# Mutating a nanobody against tRNA 2-thiouridine synthesizing protein A

The target is tRNA 2-thiouridine synthesizing protein A from Rhodobacterales.

Target sequence: MTAGAEIDARGLLCPLPVLRLRKALLSLSPGARAVLIATDPAAIIDVPHFCAEAGHRLLGMQDRPDGARAYTVQRGPDPSPDIQTDMTP

Starting nanobody, numbered sequentially along the chain: QVQLVESGGGLVQAGGSLRLSCAASGRTFSLHYMAWFRQAPGKEREFVAAVSKRGKPYYADSVKGRFTISRDNAKNTVFLQMNSLKPEDTAVYYCAALEILGGGDYPPYRLYWGQGTQVTVSS

Backbone model:
Amino acid sequence: MTAGAEIDARGLLCPLPVLRLRKALLSLSPGARAVLIATDPAAIIDVPHFCAEAGHRLLGMQDRPDGARAYTVQRGPDPSPDIQTDMTP
Amino acid sequence: QVQLVESGGGLVQAGGSLRLSCAASGRTFSLHYMAWFRQAPGKEREFVAAVSKRGKPYYADSVKGRFTISRDNAKNTVFLQMNSLKPEDTAVYYCAALEILGGGDYPPYRLYWGQGTQVTVSS
């Protein structure tokens, strides 16, 4: 209900849905939420992967009646200018 | 922690078949999705197939009709049956698993990757 941004990426394939989500999140303040709507099944893995690497929180995945899936993501804090968290294994 | 180990890769002639397996070990009861990705040299990693805990499969368009994903929840293993292989299927194939930890509002999501297995399809 109180989502900040909604990104309609239905019909788009990897890497486009995550790139659109990334762009939208950069325009939001930390703590704000975005909802990515995607049909690409790659997003099931790509969105959690992006969130872990970028420091955002995946709040949930919701199936939609139209066959798409909604991914709710909370924008994380900006990284410290002096220290970057290593987000790779 | 969850560890993923792929097997079943190798060299095969075009038109042939291979069956990949990926066994999950450790704390595995909450693996809600398992998936296969692949990466050819000089190319971006691409999605191949995924399967939910309930067995619902998803496929990239490039493999539909040729590849079949399945999982055995008792053995925490996902399989990829690859038929009618083409040289463009040559890649390292990676297993992924998505864990959803617990219930309640906003449960944590954890993603695990395997080390990959090489598939080479010769002309």

Every structure and effect described here is a computer prediction, not a measurement.

## Step 1

What happens to binding if we mutate the binder's tyrosine 58 to arginine and leucine 98 to isoleucine?

Result: Predicted binding gets much weaker, and no reliable pose emerges. In the starting design, Tyr58 in CDR2 rests on the target's Pro41 and Ile44 and hydrogen-bonds to its Arg69, while Leu98 in CDR3 meets target Pro48 and Met61. Arginine may be repelled by Arg69, and isoleucine's branching may fit poorly, but the two effects cannot be separated. The starting design stays.

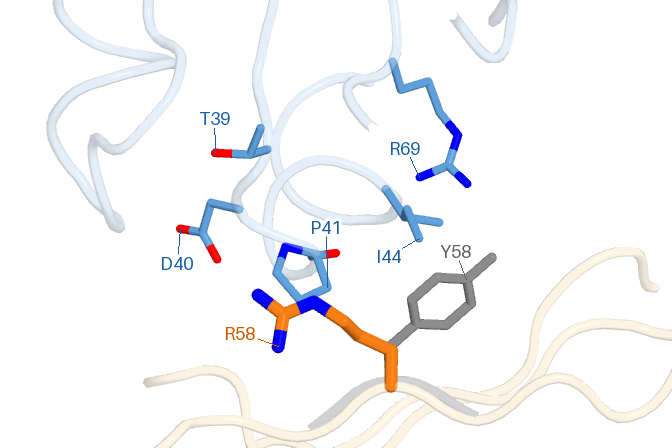
Tyrosine 58 to arginine, overlaid on the earlier pose near target Pro41, Ile44 and Arg69, with the old side chain gray, the new one orange and target residues blue. The close-ups each come from a single predicted structure, whose polar contacts are dashed; the text counts only contacts that most of the models share.

## Step 2

Does mutating the binder's leucine 111 to phenylalanine improve or worsen binding?

Result: It worsens predicted binding greatly, leaving no dependable pose. Leu111 in CDR3 lies against Ile45 and His49 on a target helix. Phenylalanine is also hydrophobic, so the likely problem is a rigid ring too bulky for the space.

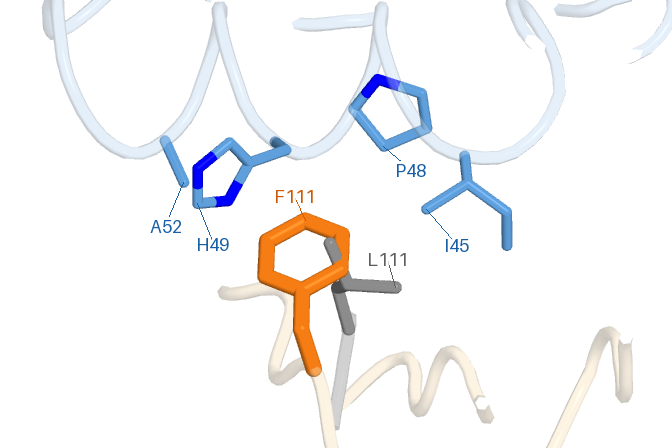
Leucine 111 to phenylalanine, beside target Ile45, Pro48 and His49.

## Step 3

What does mutating the binder's alanine 96 to valine, leucine 98 to phenylalanine, tyrosine 106 to histidine and leucine 111 to phenylalanine do to binding?

Result: It sharply weakens predicted binding, and the pose becomes uncertain. In CDR3, Ala96 only grazes target Ile45. Tyr106 reaches the target's strands, with a hydrogen bond to Arg33, a backbone hydrogen bond with Arg57 and packing against Leu59. Phe111 is damaging by itself, so this step says little about the other three mutations.

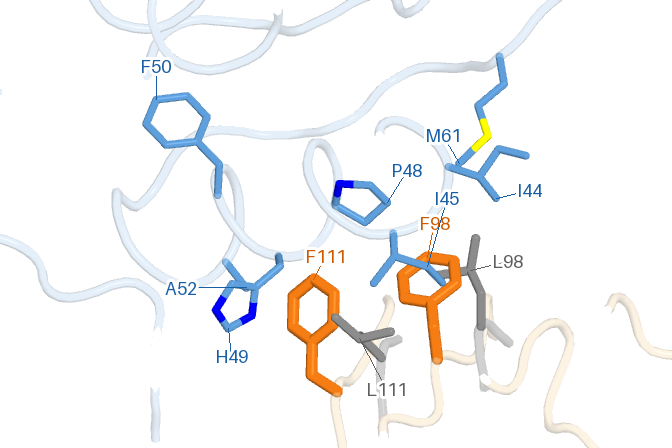
Leucine 111 to phenylalanine and leucine 98 to phenylalanine, near target Ile45, Pro48, His49 and Met61.

## Step 4

Is the binder with alanine 96 to isoleucine and tyrosine 106 to methionine affinity-enhancing, affinity-reducing or neutral?

Result: Strongly affinity-reducing in the prediction, with no trustworthy pose. Methionine lacks the hydroxyl that tyrosine can offer target Arg33, and isoleucine may crowd target Ile45. Either could be responsible.

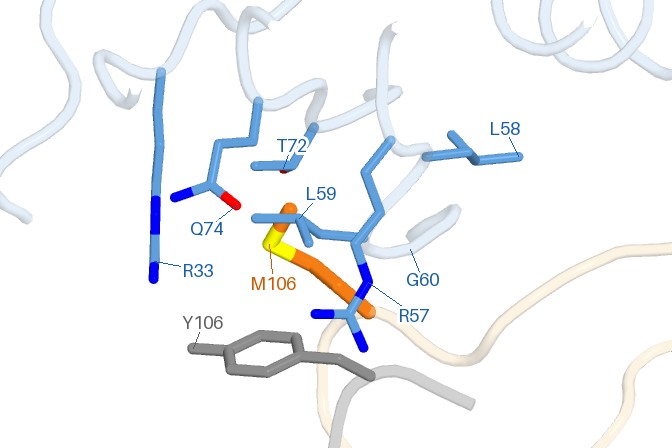
Tyrosine 106 to methionine, overlaid on the earlier pose near target Arg33, Arg57 and Leu59.

## Step 5

What happens to binding if we mutate the binder's tyrosine 33 to lysine, tyrosine 58 to asparagine, tyrosine 106 to histidine and tyrosine 109 to isoleucine?

Result: Predicted binding gets far weaker, and the binder finds no settled placement. Tyr33 in CDR1 normally leans on target Ile44, and Tyr109 in CDR3 covers the target's strand at Leu58, Gly60 and Met61. Replacing four contacting tyrosines probably removes too much packing at once.

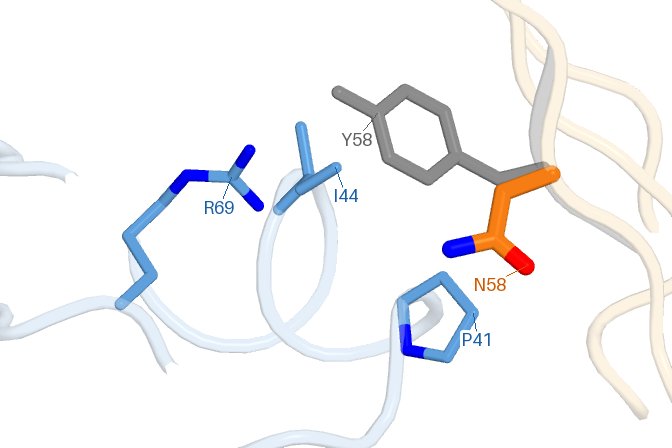
Tyrosine 58 to asparagine, overlaid on the earlier pose near target Pro41, Ile44 and Arg69.

## Step 6

Does mutating the binder's tyrosine 33 to glutamate, tyrosine 59 to isoleucine, tyrosine 106 to tryptophan and tyrosine 109 to methionine improve or worsen binding?

Result: It worsens predicted binding severely, with no credible pose. The binder's Tyr59 in CDR2 only brushes target Pro41, so the other three mutations are likelier causes. They put a charge beside the target's hydrophobic Ile44 and reshape both tyrosines on its strands.

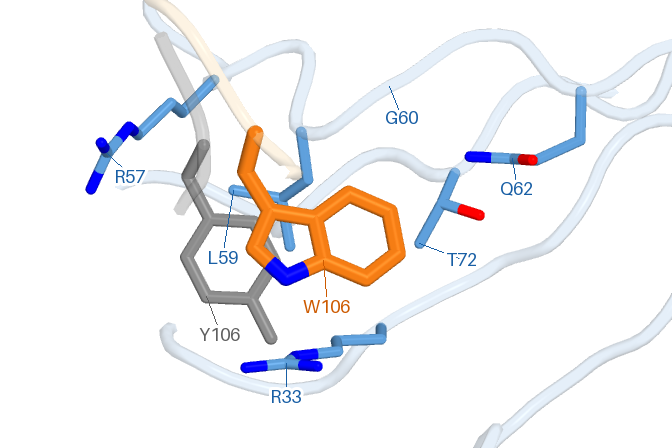
Tyrosine 106 to tryptophan, overlaid on the earlier pose near target Arg33, Arg57 and Leu59.

## Step 7

What does mutating the binder's tyrosine 58 to alanine do to binding?

Result: It greatly weakens predicted binding, and the pose is unresolved. A methyl group can neither cover target Pro41 and Ile44 as the ring does nor hydrogen-bond to Arg69. The starting design appears to rely on this tyrosine.

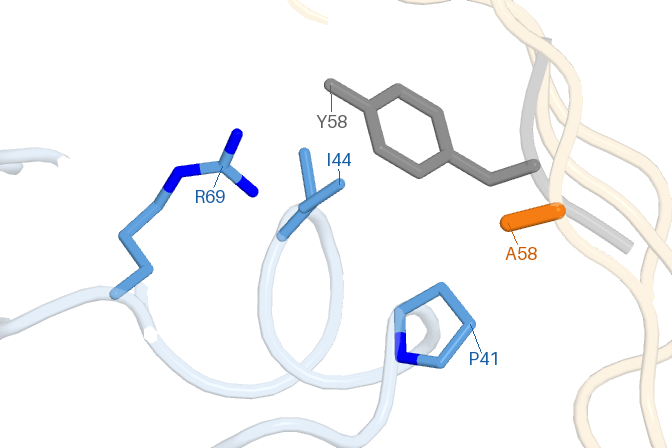
Tyrosine 58 to alanine, beside target Pro41, Ile44 and Arg69.

## Step 8

Is the binder with tyrosine 33 to arginine and tyrosine 106 to phenylalanine affinity-enhancing, affinity-reducing or neutral?

Result: Strongly affinity-reducing in the prediction, and the binder docks differently. Its new Arg33 leaves target Ile44 for Ile45 and His49 and forms a salt bridge with Asp46. Phe106, lacking a hydroxyl, moves from the target's strands to its Pro15 and Leu16. The new contacts evidently do not make up for those lost.

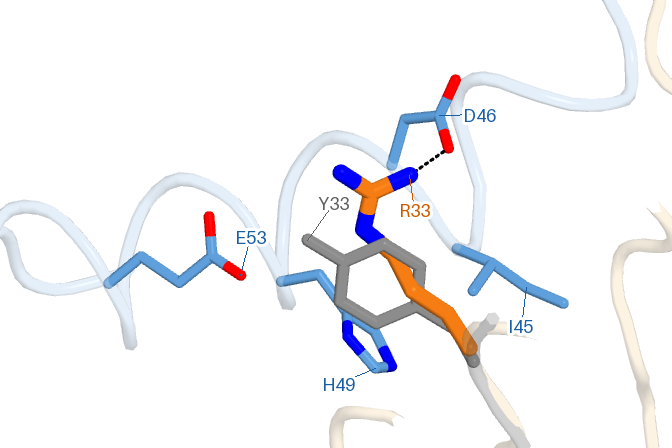
Tyrosine 33 to arginine, with the old binder overlaid on the new pose near target Ile45, Asp46 and His49.

## Step 9

What happens to binding if we mutate the binder's tyrosine 58 to leucine and tyrosine 106 to tryptophan?

Result: Predicted binding is roughly unchanged, although the pose shifts. The binder's Leu58 now sits on target Pro48 and His49, and Trp106 on target Cys14 and Pro15. This different arrangement says little about how either residue suits the original site. The starting design remains the best design so far.

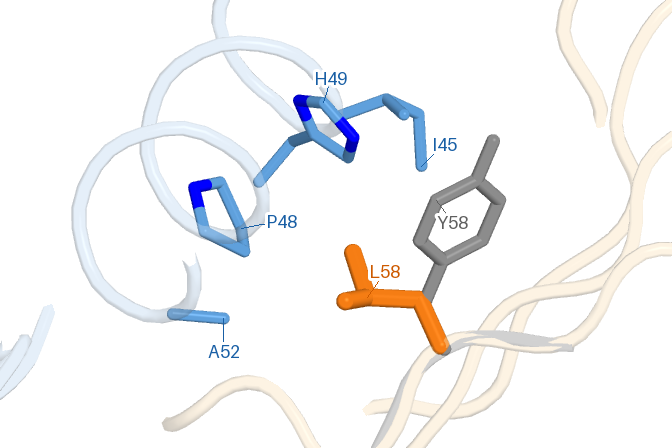
Tyrosine 58 to leucine, with the old binder overlaid on the new pose near target Pro48 and His49.

## Step 10

Does mutating the binder's proline 57 to alanine, tyrosine 58 to aspartate, arginine 110 to serine and leucine 111 to valine improve or worsen binding?

Result: It worsens predicted binding. Binder positions 57 and 110 make no lasting target contact before or after. Asp58 keeps target Pro41 but loses Ile44 and the Arg69 hydrogen bond. Val111 keeps target His49 and trades Ile45 for Pro48.

Elsewhere, the binder's Phe37 gains target Ala42, and its Ala96 gains target Ile45 as its Ala35 lets go. The losses at position 58 may contribute, but no mutation is isolated.

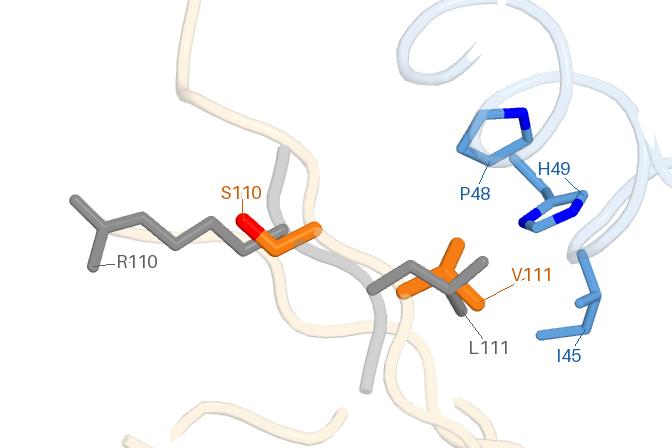
Leucine 111 to valine and arginine 110 to serine, with target Ile45, Pro48 and His49.

## Step 11

What does mutating the binder's proline 108 to glutamate do to binding?

Result: It strengthens predicted binding, and this becomes the best design so far. Neither residue at this CDR3 position holds a steady target contact, so contacts do not explain the gain. Removing proline's backbone constraint might help the loop seat Tyr106 and Tyr109.

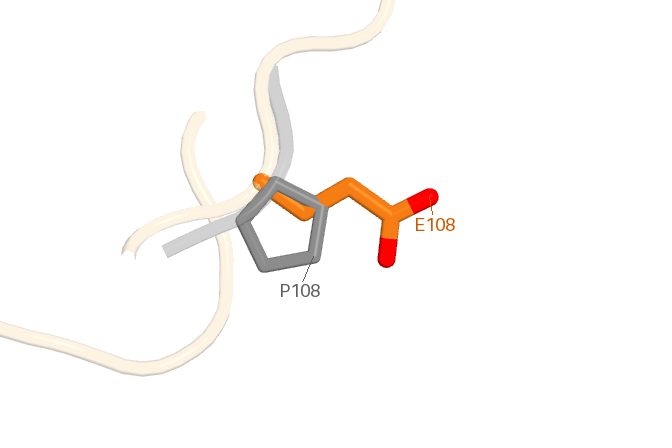
Proline 108 to glutamate, with no target residue close enough to draw.

## Step 12

Is the Glu108 binder with tyrosine 58 to glycine affinity-enhancing, affinity-reducing or neutral?

Result: Affinity-reducing in the prediction, so the mutation is dropped. Glycine hardly reaches target Pro41 and gives up Ile44 and Arg69. The salt bridge from the binder's framework Arg45 to target Asp46 also disappears. As with alanine, stripping away the side chain seems to cost useful contact.

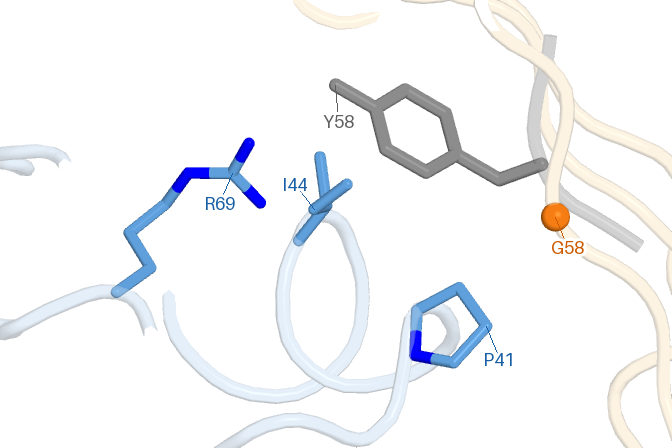
Tyrosine 58 to glycine, beside target Pro41, Ile44 and Arg69.

## Step 13

What happens to binding if we mutate the binder's tyrosine 33 to valine, tyrosine 59 to phenylalanine, leucine 98 to isoleucine and leucine 111 to histidine?

Result: Predicted binding gets much weaker than in the Glu108 design, with no reliable pose. His111 puts a ring where phenylalanine fared poorly, near target Ile45 and His49. Val33 offers less surface to target Ile44, and Ile98 may fit differently against Pro48 and Met61. The blame cannot be divided.

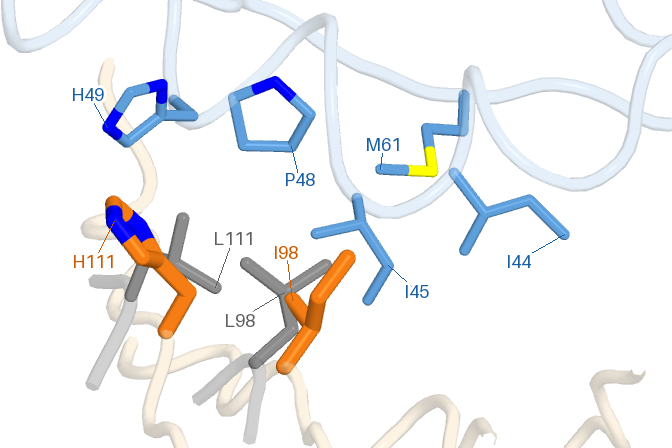
Leucine 98 to isoleucine and leucine 111 to histidine, near target Ile45, Pro48, His49 and Met61.

## Step 14

Does mutating the binder's glycine 102 to proline and leucine 111 to valine improve or worsen binding?

Result: It improves predicted binding, and both mutations join Glu108 in the best design so far. Val111 again trades target Ile45 for Pro48 while keeping His49, and the binder's Ala96 settles against Ile45. A smaller side chain may let the surfaces close up.

Position 102 has no steady target contact either way, though proline could stiffen CDR3. Val111 also appears in the weaker variant of step 10, so it cannot be credited alone.

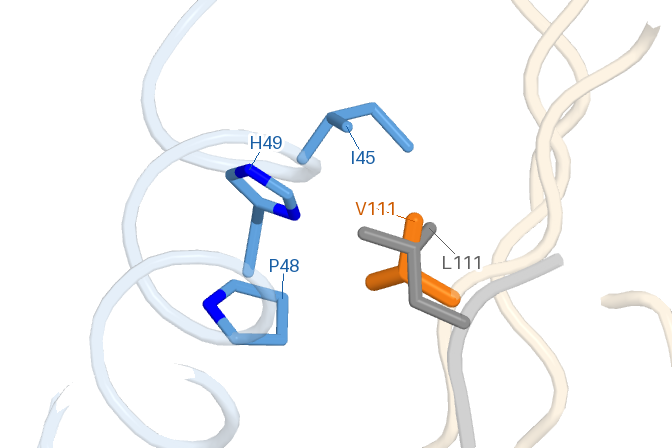
Leucine 111 to valine, beside target Ile45, Pro48 and His49.

## Step 15

What does mutating the binder's tyrosine 33 to tryptophan and tyrosine 59 to glutamine do to binding?

Result: Nothing notable; predicted binding holds steady, and neither mutation is kept. In the best design so far, Tyr33 both rests on target Ile44 and hydrogen-bonds to Arg69. Trp33 keeps only the packing, and Gln59 loses the faint touch on target Pro41. Both lost contacts appear dispensable here.

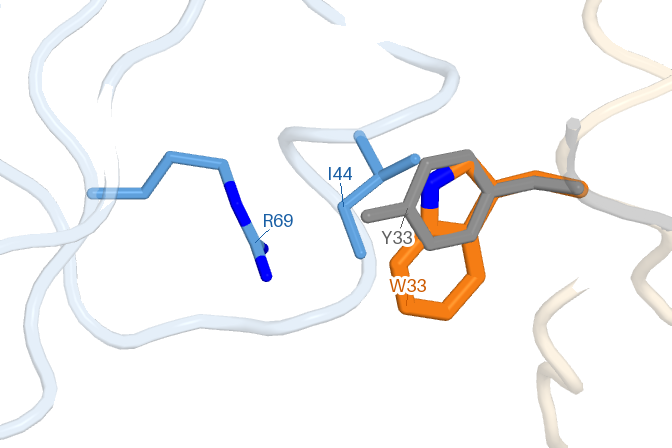
Tyrosine 33 to tryptophan, beside target Ile44 and Arg69.

## Step 16

Is the binder with phenylalanine 29 to serine, tyrosine 33 to histidine, tyrosine 58 to aspartate and arginine 110 to serine affinity-enhancing, affinity-reducing or neutral?

Result: Affinity-enhancing in the prediction, and all four mutations are kept. His33 stays on target Ile44, Asp58 retains only target Pro41, and both lose their hydrogen bonds to Arg69. The binder's Leu98 gains target Ile44, perhaps covering for the missing tyrosine. Positions 29 in CDR1 and 110 in CDR3 have no steady target contact before or after.

The contacts do not clearly explain the gain. Asp58 and Ser110 also appear in the weaker variant of step 10, so their effect may depend on the accompanying mutations.

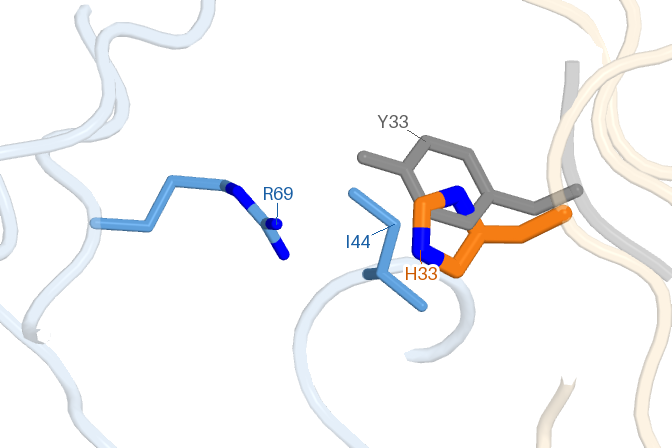
Tyrosine 33 to histidine, beside target Ile44 and Arg69.

## The final design

The best design overall comes from step 16. It carries Ser29, His33, Asp58, Pro102, Glu108, Ser110 and Val111, has a confidently modelled interface, and is predicted to bind far better than the start.

Final sequence: QVQLVESGGGLVQAGGSLRLSCAASGRTSSLHHMAWFRQAPGKEREFVAAVSKRGKPDYADSVKGRFTISRDNAKNTVFLQMNSLKPEDTAVYYCAALEILPGGDYPEYSVYWGQGTQVTVSS

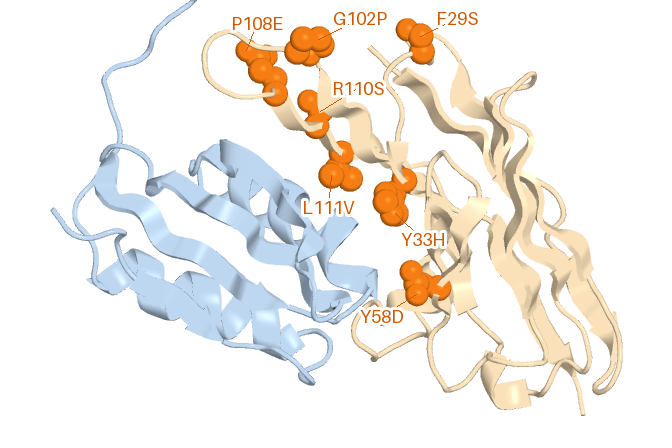
The whole final complex, with the target pale blue, the binder pale orange and side chains that differ from the start as orange spheres.

## What this target wants from a binder

The predictions favor hydrophobic cover over the target's helix. The binder's framework Phe47 covers Pro41 and Ala42, its Phe37 covers Ala42 and Ile45, and its Trp113 meets Ile45 and hydrogen-bonds to His49. Compact aliphatic side chains in CDR3 complete the patch: Ala96 on target Ile45, Leu98 on Ile44, Pro48 and Met61, and Val111 on Pro48 and His49.

On the target's strands, the predictions favor keeping two binder tyrosines. Tyr106 hydrogen-bonds to target Arg33 and lies against Arg57 and Leu59. Tyr109 covers target Leu58, Gly60 and Met61 and hydrogen-bonds to the Met61 backbone. Neither is mutated alone, but no variant replacing either improves predicted binding.

Binder position 33 appears to suit a ring against target Ile44. Position 58, by target Pro41, does well with tyrosine or, in the final combination, aspartate. Hydrogen bonds to target Arg69 appear optional. Loop positions away from the target also matter, as Glu108 shows.

The predictions argue against a ring at binder position 111 and against alanine or glycine at 58. Less certainly, since these come only in combinations, they disfavor charged side chains at 33 and replacements for Leu98.